Designing an antibody against SpoIIID

The starting design is an antibody Fv directed at the sporulation transcriptional regulator SpoIIID from Bacillota. All structures and binding effects here are computed, not measured.

Target: MQDHIRQRVLDISRHIIKTSATVRKTATLFGVSKSTVHKDVTERLPSINEQMALEVRKILDTNKAERHLRGGEATRKKYKEQEDSSLPGKDFPYS

Starting design: VH: EVQLQQSGAELVKPGASVKLSCTASGFTFTSFYIHWVKQRPEQGLEWIGRINPKNGNTRYDPKFQGKATITADTSSNSAYLQVSSLTSEDTAVYYCARSSLFFYDMDYWGQGTSVTVSS VL: DIQMTQTTSSLSASLGDRVTISCRASQDVGLDLNWYQQKPDGTVKLLIYYAKFLESGVPSRFSGSGSGTDYSLTISNLEQEDVATYFCQQVRSAPLTFGGGTKLEIK

Computed backbone of the complex, before any changes:
């Protein structure tokens, strides 16, 4: 795995764990496609850090369940309130 | 393979300046922060600051403001630390390390450069 | 600034022991805490990031735990190669401060 892809996967995954962000919001923030985010956390992340992959999977499953129960409104509201305050660096080199 | 190669040991006089280098290989230099960390003998680690090599933007610990200057040269894939007005308190090993631009996990470190300030 | 405290500056243990190194933050840093190993030759290596995730290539006998202000690095089944100084670092806000370090020796 190329180093820059490994680092993108880790940054995306850590953001999801910290903020419970959806794949869609994460893709927008990192300037990549939703399919890239999904592939990064479902296919690439397990080979980098299996422990992290399990945590991300739980968050994504929870987000999907909340969508089906309440249309995802509560999760979107929580994510929006945390969005900018959770990023320490502010630079976005992946897009 | 990701590597950060630092310049060799320095023996310098008080009042002078020193410029240390950190050369990156095995990764895209402009896609990562380069941090500088100071370690005095028998003491812990102190974060000096970091640079984004792509745009030259820096952030410093206020304790090092005016004392340390971090620069980068994308043509040579190198970051630099200049330490000015040297005193005995500047005798230390200086490390460079990289992190992503999103989170400050310093996953690769240089080997360190020893600076000795002697009268 | 956030101060990081490792109250144990040096520690002796036997091969095969379980060793726990503690780190305390002066304020809440959540999971924005890393652990580093510095070998006697000065080589520094990331061990644990985000308080609990093991860096690639680090042996599974290392683990990290804690949140908020109290954190631990645990080494199970201590090996000779684990002789090093261990530093915690908060990465929540600049300046990115380190603990004073804990030097681990084999007796």
């Amino acid at each position: 795995m190329q180093d820059h892809i490994r680092q993108r996967v880790l940054d995306i995954s850590r953001h999801i764990i910290k903020t419970s962000a959806t794949v869609r919001k994460t893709a927008t923030l990192f300037g990549v496609s939703k399919s890239t985010v999904h592939k990064d956390v479902t296919e690439r992340l397990p080979s980098i850090n299996e422990q992290m992959a399990l945590e991300v999977r739980k968050i994504l499953d929870t987000n999907k369940a909340e969508r089906h129960l309440r249309g995802g409104e509560a999760t979107r509201k929580k994510y929006k309130e945390q969005e900018d305050s959770s990023l320490p660096g502010k630079d976005f080199p992946y897009s | 393979e990701v590597q950060l190669q630092q310049s060799g040991a320095e023996l310098v006089k008080p009042g002078a300046s020193v410029k240390l280098s950190c050369t990156a290989s095995g990764f895209t230099f402009t896609s990562f922060y380069i941090h500088w960390v100071k370690q005095r003998p028998e003491q812990g680690l102190e974060w000096i600051g970091r640079i984004n090599p792509k745009n030259g933007n820096t952030r410093y610990d206020p304790k090092f403001q005016g004392k340390a200057t971090i620069t980068a040269d994308t043509s040579s894939n190198s970051a630099y630390l200049q330490v000015s007005s040297l005193t005995s308190e500047d005798t230390a090993v200086y490390y460079c390390a990289r992190s992503s631009l999103f989170f400050y996990d310093m996953d690769y470190w240089g080997q360190g450069t020893s600076v000795t300030v002697s009268s | 600034d956030i101060q990081m405290t490792q109250t144990t500056s040096s520690l002796s243990a036997s091969l095969g022991d379980r060793v726990t190194i503690s780190c305390r933050a002066s304020q809440d840093v959540g999971l924005d805490l890393n652990w580093y190993q510095q070998k006697p030759d000065g080589t520094v290596k990331l061990l644990i990031y985000y308080a609990k995730f093991l860096e690639s290539g680090v042996p599974s006998r290392f683990s990290g735990s804690g949140s908020g202000t109290d954190y631990s690095l645990t080494i199970s089944n201590l090996e000779q190669e684990d002789v090093a100084t261990y530093f915690c670092q908060q990465v929540r806000s600049a300046p990115l401060t380190f603990g004073g370090g804990t030097k681990l020796e084999i007796k």

Antibody residues carry H: or L: for the heavy or light chain, target residues have no prefix, and numbering is sequential along each chain. CDR-H3 lies against the target's helical stretch from D3 to H15 and the loop around D91. CDR-L1 meets R14 and K18, while CDR-L2 reaches I17 and the region from N49 to E55. Each variant is made from, and compared with, the best so far, called the working design.

What do H:L101→N/L:E55→Q do? The variant is expected to be a much weaker binder. Originally H:L101, in CDR-H3, rests against D91 and P93, and L:E55, in CDR-L2, forms a salt bridge with R6. The altered antibody cannot be placed reliably, and neither change can be blamed individually.

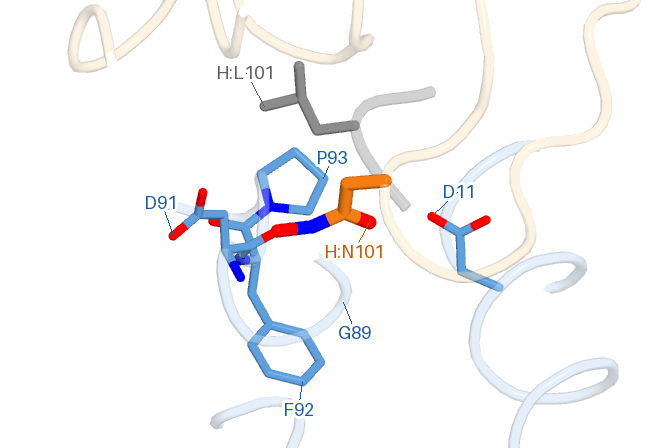
H:L101→N near target D91, F92 and P93, with the old side chain gray, the new one orange and target residues blue. Only one of the repeated predictions is pictured each time, with dashes for its possible hydrogen bonds; the description keeps to bonds found in a majority of the models.

How does H:F102→G fare? It is predicted to destabilize the complex. This CDR-H3 ring lies against D11, F30, F92 and P93, whereas glycine holds no lasting contact. The antibody shifts and H:R98 loses its salt bridge to D3, suggesting that the ring helps anchor the loop.

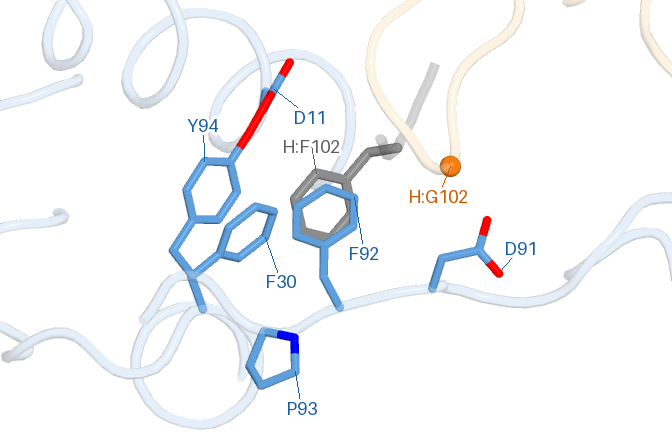
H:F102→G beside target D11, F30, F92 and P93.

What follows from H:S100→E/H:D107→E, both in CDR-H3? A much weaker binder is expected. The serine touches Q7 and hydrogen-bonds to D11, and the aspartate pairs with R6; with the glutamates, no dependable arrangement emerges. A longer, negative side chain beside D11 may crowd and repel it, though neither change is tested alone.

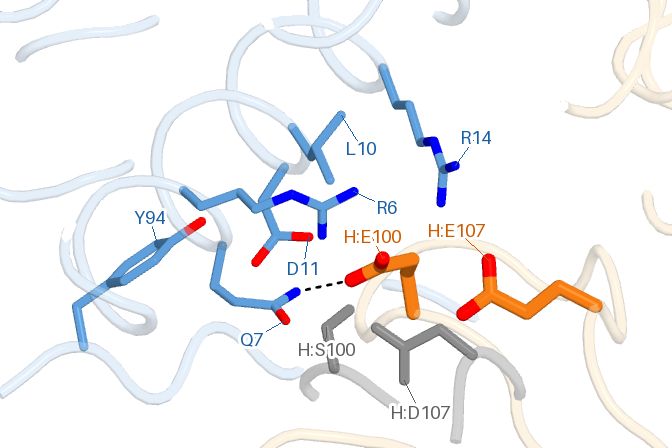
H:S100→E/H:D107→E with target R6, Q7 and D11.

What happens with L:F53→L? This change is predicted to destabilize the complex severely. The CDR-L2 phenylalanine nestles among I17, Q51, M52 and E55, but with leucine the binding position becomes uncertain. Both are hydrophobic, so the patch probably needs the ring's broad, flat surface.

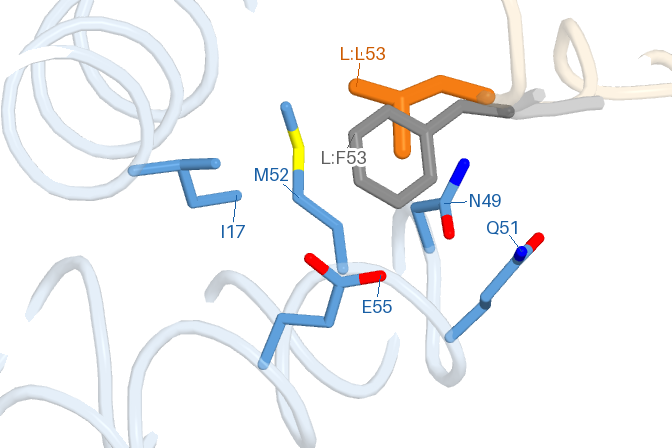
L:F53→L, overlaid on the earlier pose, among target I17, Q51, M52 and E55.

And L:G30→K, in CDR-L1? The variant is expected to be a stronger binder and becomes the working design. Neither glycine nor lysine makes a persistent contact with the target, so the contacts leave this gain unexplained.

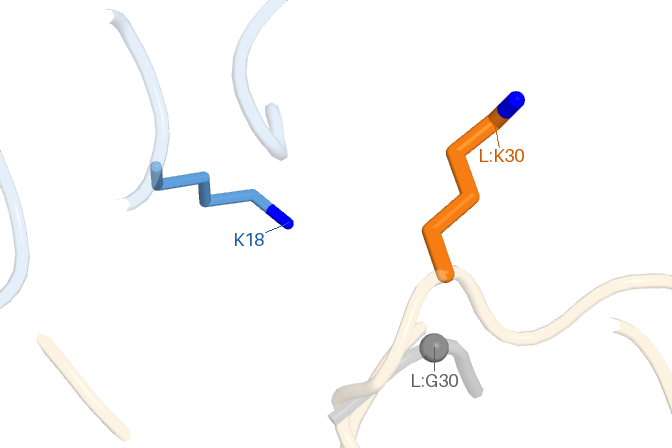
L:G30→K with target K18.

What is the effect of H:S100→T? The prediction is a weaker binder. Threonine keeps serine's contact with Q7 and hydrogen bond to D11, and also presses against D11, while H:D107 gains a hydrogen bond to Q7. Added contacts are evidently no guarantee: the extra methyl group may fit poorly where serine sits comfortably.

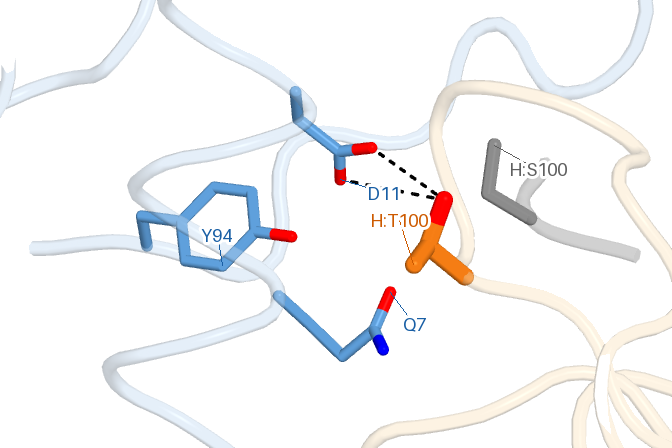
H:S100→T near target Q7 and D11.

How do H:D105→H/L:Y50→F turn out? Together they are predicted to destabilize the complex greatly. In CDR-H3, histidine replaces the salt bridge to R14 with a hydrogen bond and packing. In CDR-L2, phenylalanine still touches R14 and adds K18. The salt bridges from L:D32 to R14 and L:E55 to R6 also disappear. Leaving R14 without its acidic partners is a plausible cause.

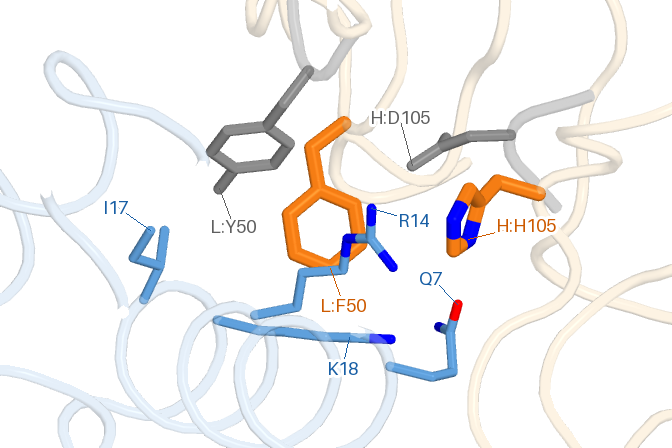
H:D105→H/L:Y50→F around target R14, I17 and K18.

What about H:L101→T/H:D107→N? These changes are predicted to stabilize the complex, and both enter the working design. By now the leucine only grazes F92, and the aspartate only grazes R6 and Q7. Threonine hydrogen-bonds to the backbone of D91, and asparagine to Q7. Together these bonds may outweigh the accompanying loss of the salt bridge between L:E55 and R6.

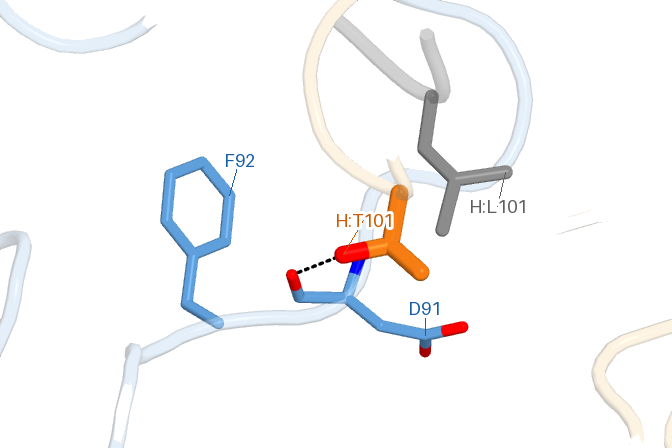
H:L101→T beside target D91 and F92.

What comes of H:Y33→K/H:F102→V/L:D32→W? This variant is expected to be a far weaker binder. Beforehand, H:Y33 in CDR-H1 hydrogen-bonds to G89 and D91, H:F102 lies against residues including L29, F30 and F92, and L:D32 in CDR-L1 pairs with R14 and K18. Afterward, no trustworthy fit is found. Shrinking the ring and removing the charge could each contribute.

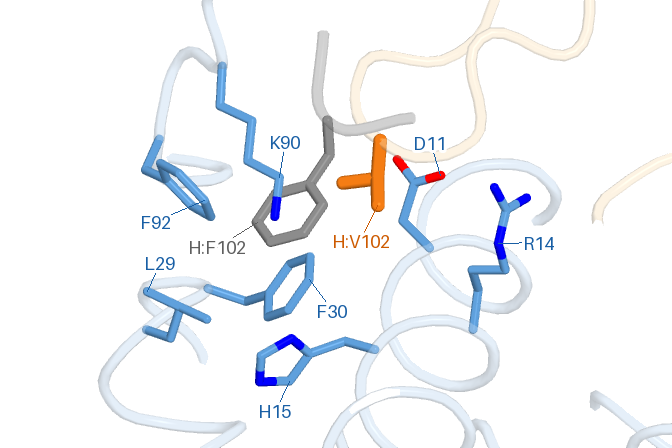
H:F102→V, overlaid on the earlier pose, near target D11, L29, F30 and F92.

Where do L:D32→F/L:Y49→F/L:K52→L lead? They are predicted to destabilize the complex sharply. They remove the groups behind L:D32's salt bridges to R14 and K18, framework L:Y49's hydrogen bond to N49, and the salt bridge from L:K52 in CDR-L2 to E55. The model cannot settle on a placement, probably because hydrophobic side chains cannot satisfy these polar partners.

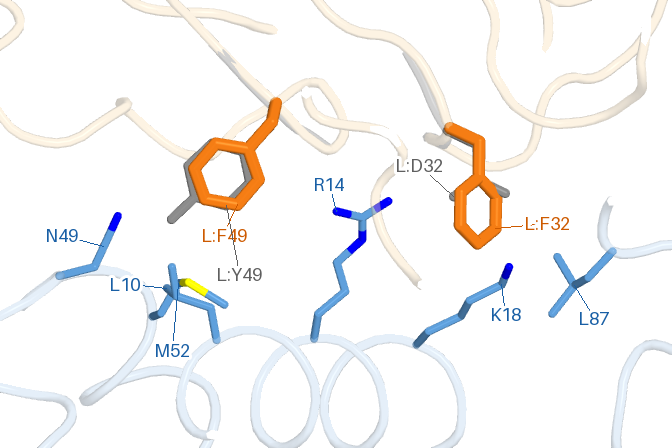
L:D32→F/L:Y49→F, overlaid on the earlier pose, with target R14, K18, N49 and M52.

How does H:N52→L/H:N107→H/L:A94→I compare? It is expected to be a stronger binder, and all three changes are carried forward. H:L52, in CDR-H2, gives up asparagine's hydrogen bond to D91, and H:H107 trades the bond to Q7 for a glancing touch on Q7 and L10. L:I94, in CDR-L3, stays clear of the target, as alanine does. H:F102 also loses contact with L29. These contacts do not account for the improvement.

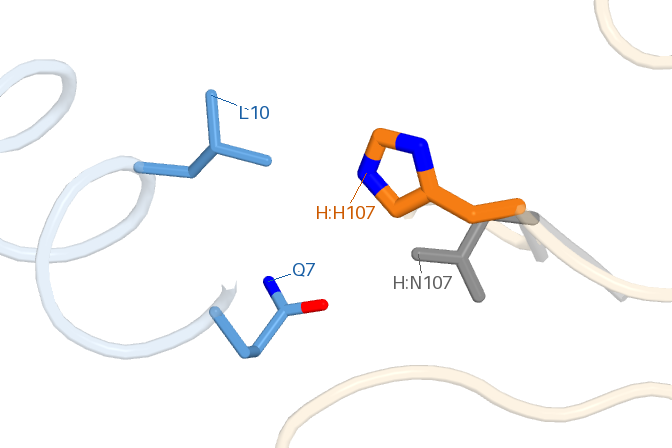
H:N107→H near target Q7 and L10.

What does H:G26→Y do in CDR-H1? Predicted stability is essentially unchanged, so glycine stays. Either residue merely brushes D3, suggesting a position at the rim. New contacts from H:F103 to L87 and H:Y104 to P88 bring no evident benefit.

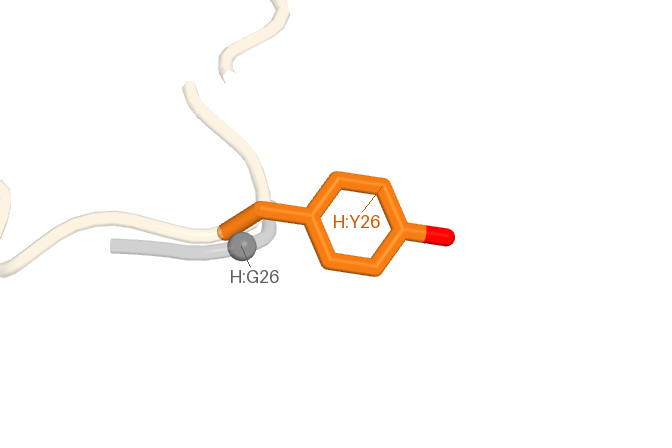
H:G26→Y, with no target residue close enough to be drawn.

And H:F103→Y, in CDR-H3? The variant is expected to bind about equally well and is not adopted. Both rings lie against D11, R14 and H15, and tyrosine adds a hydrogen bond to H15. That bond may only repay the cost of taking the hydroxyl out of water.

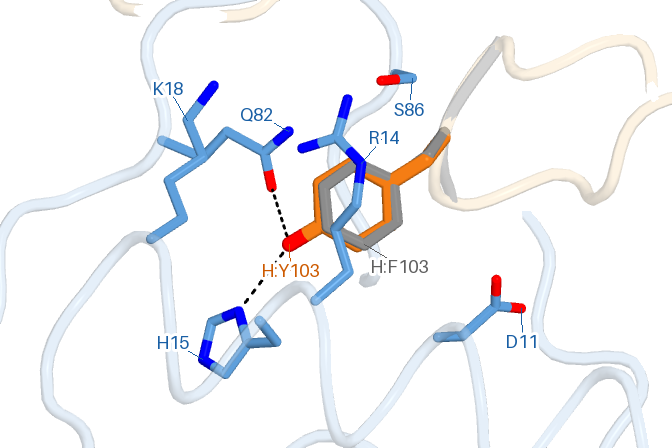
H:F103→Y, with the old binder overlaid on the new pose, beside target D11, R14 and H15.

What results from H:Y104→F/L:K52→D/L:I94→L? A large destabilization of the complex is predicted. In the working design, H:Y104 in CDR-H3 hydrogen-bonds to the D91 backbone, L:K52 bonds to Q51 and pairs with E55, and L:I94 has no stable contact. The variant has no convincing docked position. Aspartate facing E55 would be repelled, and the missing tyrosine hydroxyl may also matter.

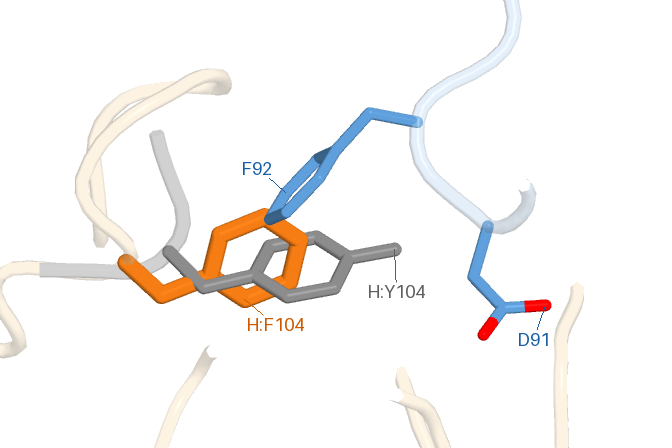
H:Y104→F, overlaid on the earlier pose, near target D91 and F92.

How do H:Y33→I/H:F103→Y/L:D32→N perform? The expectation is a weaker binder. H:Y33 no longer holds the target, and isoleucine does not either. H:Y103 keeps the ring's contacts, reaches K18 and L87, and hydrogen-bonds to H15. L:N32 offers a hydrogen bond to R14 in place of salt bridges to R14 and K18. Since H:F103→Y alone is neutral, the lost charge is the likeliest cause.

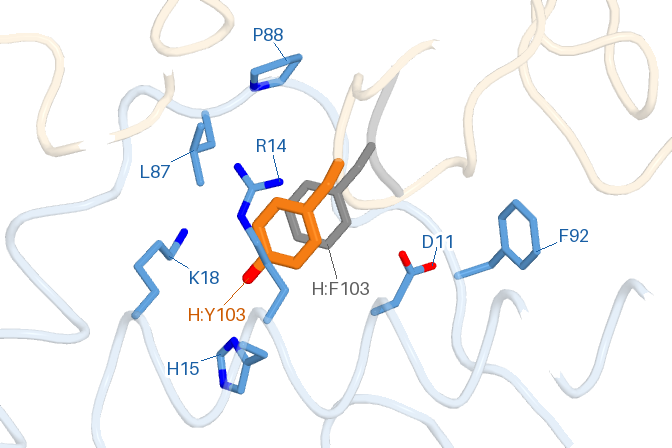
H:F103→Y among target R14, H15, K18 and L87.

What do H:F102→W/L:Y50→N bring? They are predicted to leave stability about level, and the working design stands. Tryptophan retains contacts with D11, F30 and Y94 and adds L29. Asparagine keeps R14 but lets go of I17 and K18, while L:S56 gains a hydrogen bond to R6. Gains and losses may cancel, or both changes may be harmless.

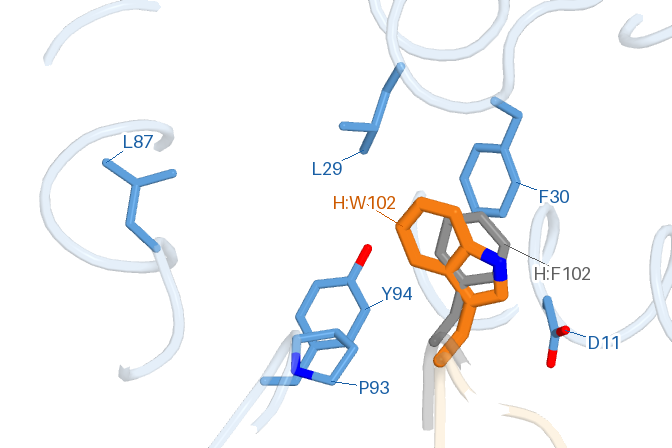
H:F102→W with target D11, L29, F30 and Y94.

What is the outcome of L:S56→T/L:S93→A? The variant is expected to be neither a stronger nor a weaker binder, and is set aside. In CDR-L2, threonine turns a faint touch on R6 into a hydrogen bond, perhaps too exposed to matter. In CDR-L3, neither serine nor alanine engages the target.

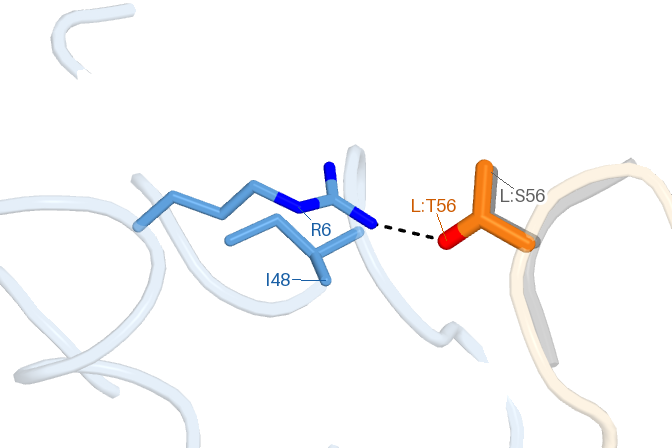
L:S56→T near target R6 and I48.

The best design overall carries H:N52→L/H:L101→T/H:D107→H/L:G30→K/L:A94→I. Its interface is modelled with confidence, and it is expected to be a much stronger binder than the start.

Final design: VH: EVQLQQSGAELVKPGASVKLSCTASGFTFTSFYIHWVKQRPEQGLEWIGRILPKNGNTRYDPKFQGKATITADTSSNSAYLQVSSLTSEDTAVYYCARSSTFFYDMHYWGQGTSVTVSS VL: DIQMTQTTSSLSASLGDRVTISCRASQDVKLDLNWYQQKPDGTVKLLIYYAKFLESGVPSRFSGSGSGTDYSLTISNLEQEDVATYFCQQVRSIPLTFGGGTKLEIK

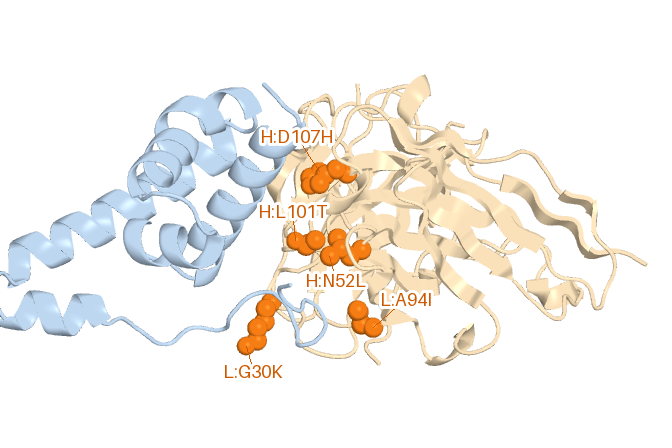
The whole final complex, with the target pale blue, the binder pale orange and side chains that differ from the start as orange spheres.

The predictions favor a binder that combines aromatic packing with matched charges. They favor phenylalanine at L:53 against I17 and M52, a large ring at H:102 against F30, and phenylalanine or tyrosine at H:103 beside R14 and H15. Serine suits H:100, next to Q7 and D11. Mostly on the evidence of combined changes, they also favor aspartates at H:105 for R14 and L:32 for R14 and K18, lysine at L:52 for E55, and tyrosines at L:49 and H:104 for N49 and D91. H:R98 pairs with D3 in the final model, whereas salt bridges to R6 appear dispensable. The changes to avoid are shrinking the rings at L:53 and H:102, enlarging H:S100, and removing or reversing the charges facing R14, K18 and E55. The predicted gains come from around this core, and an added hydrogen bond does not by itself ensure one.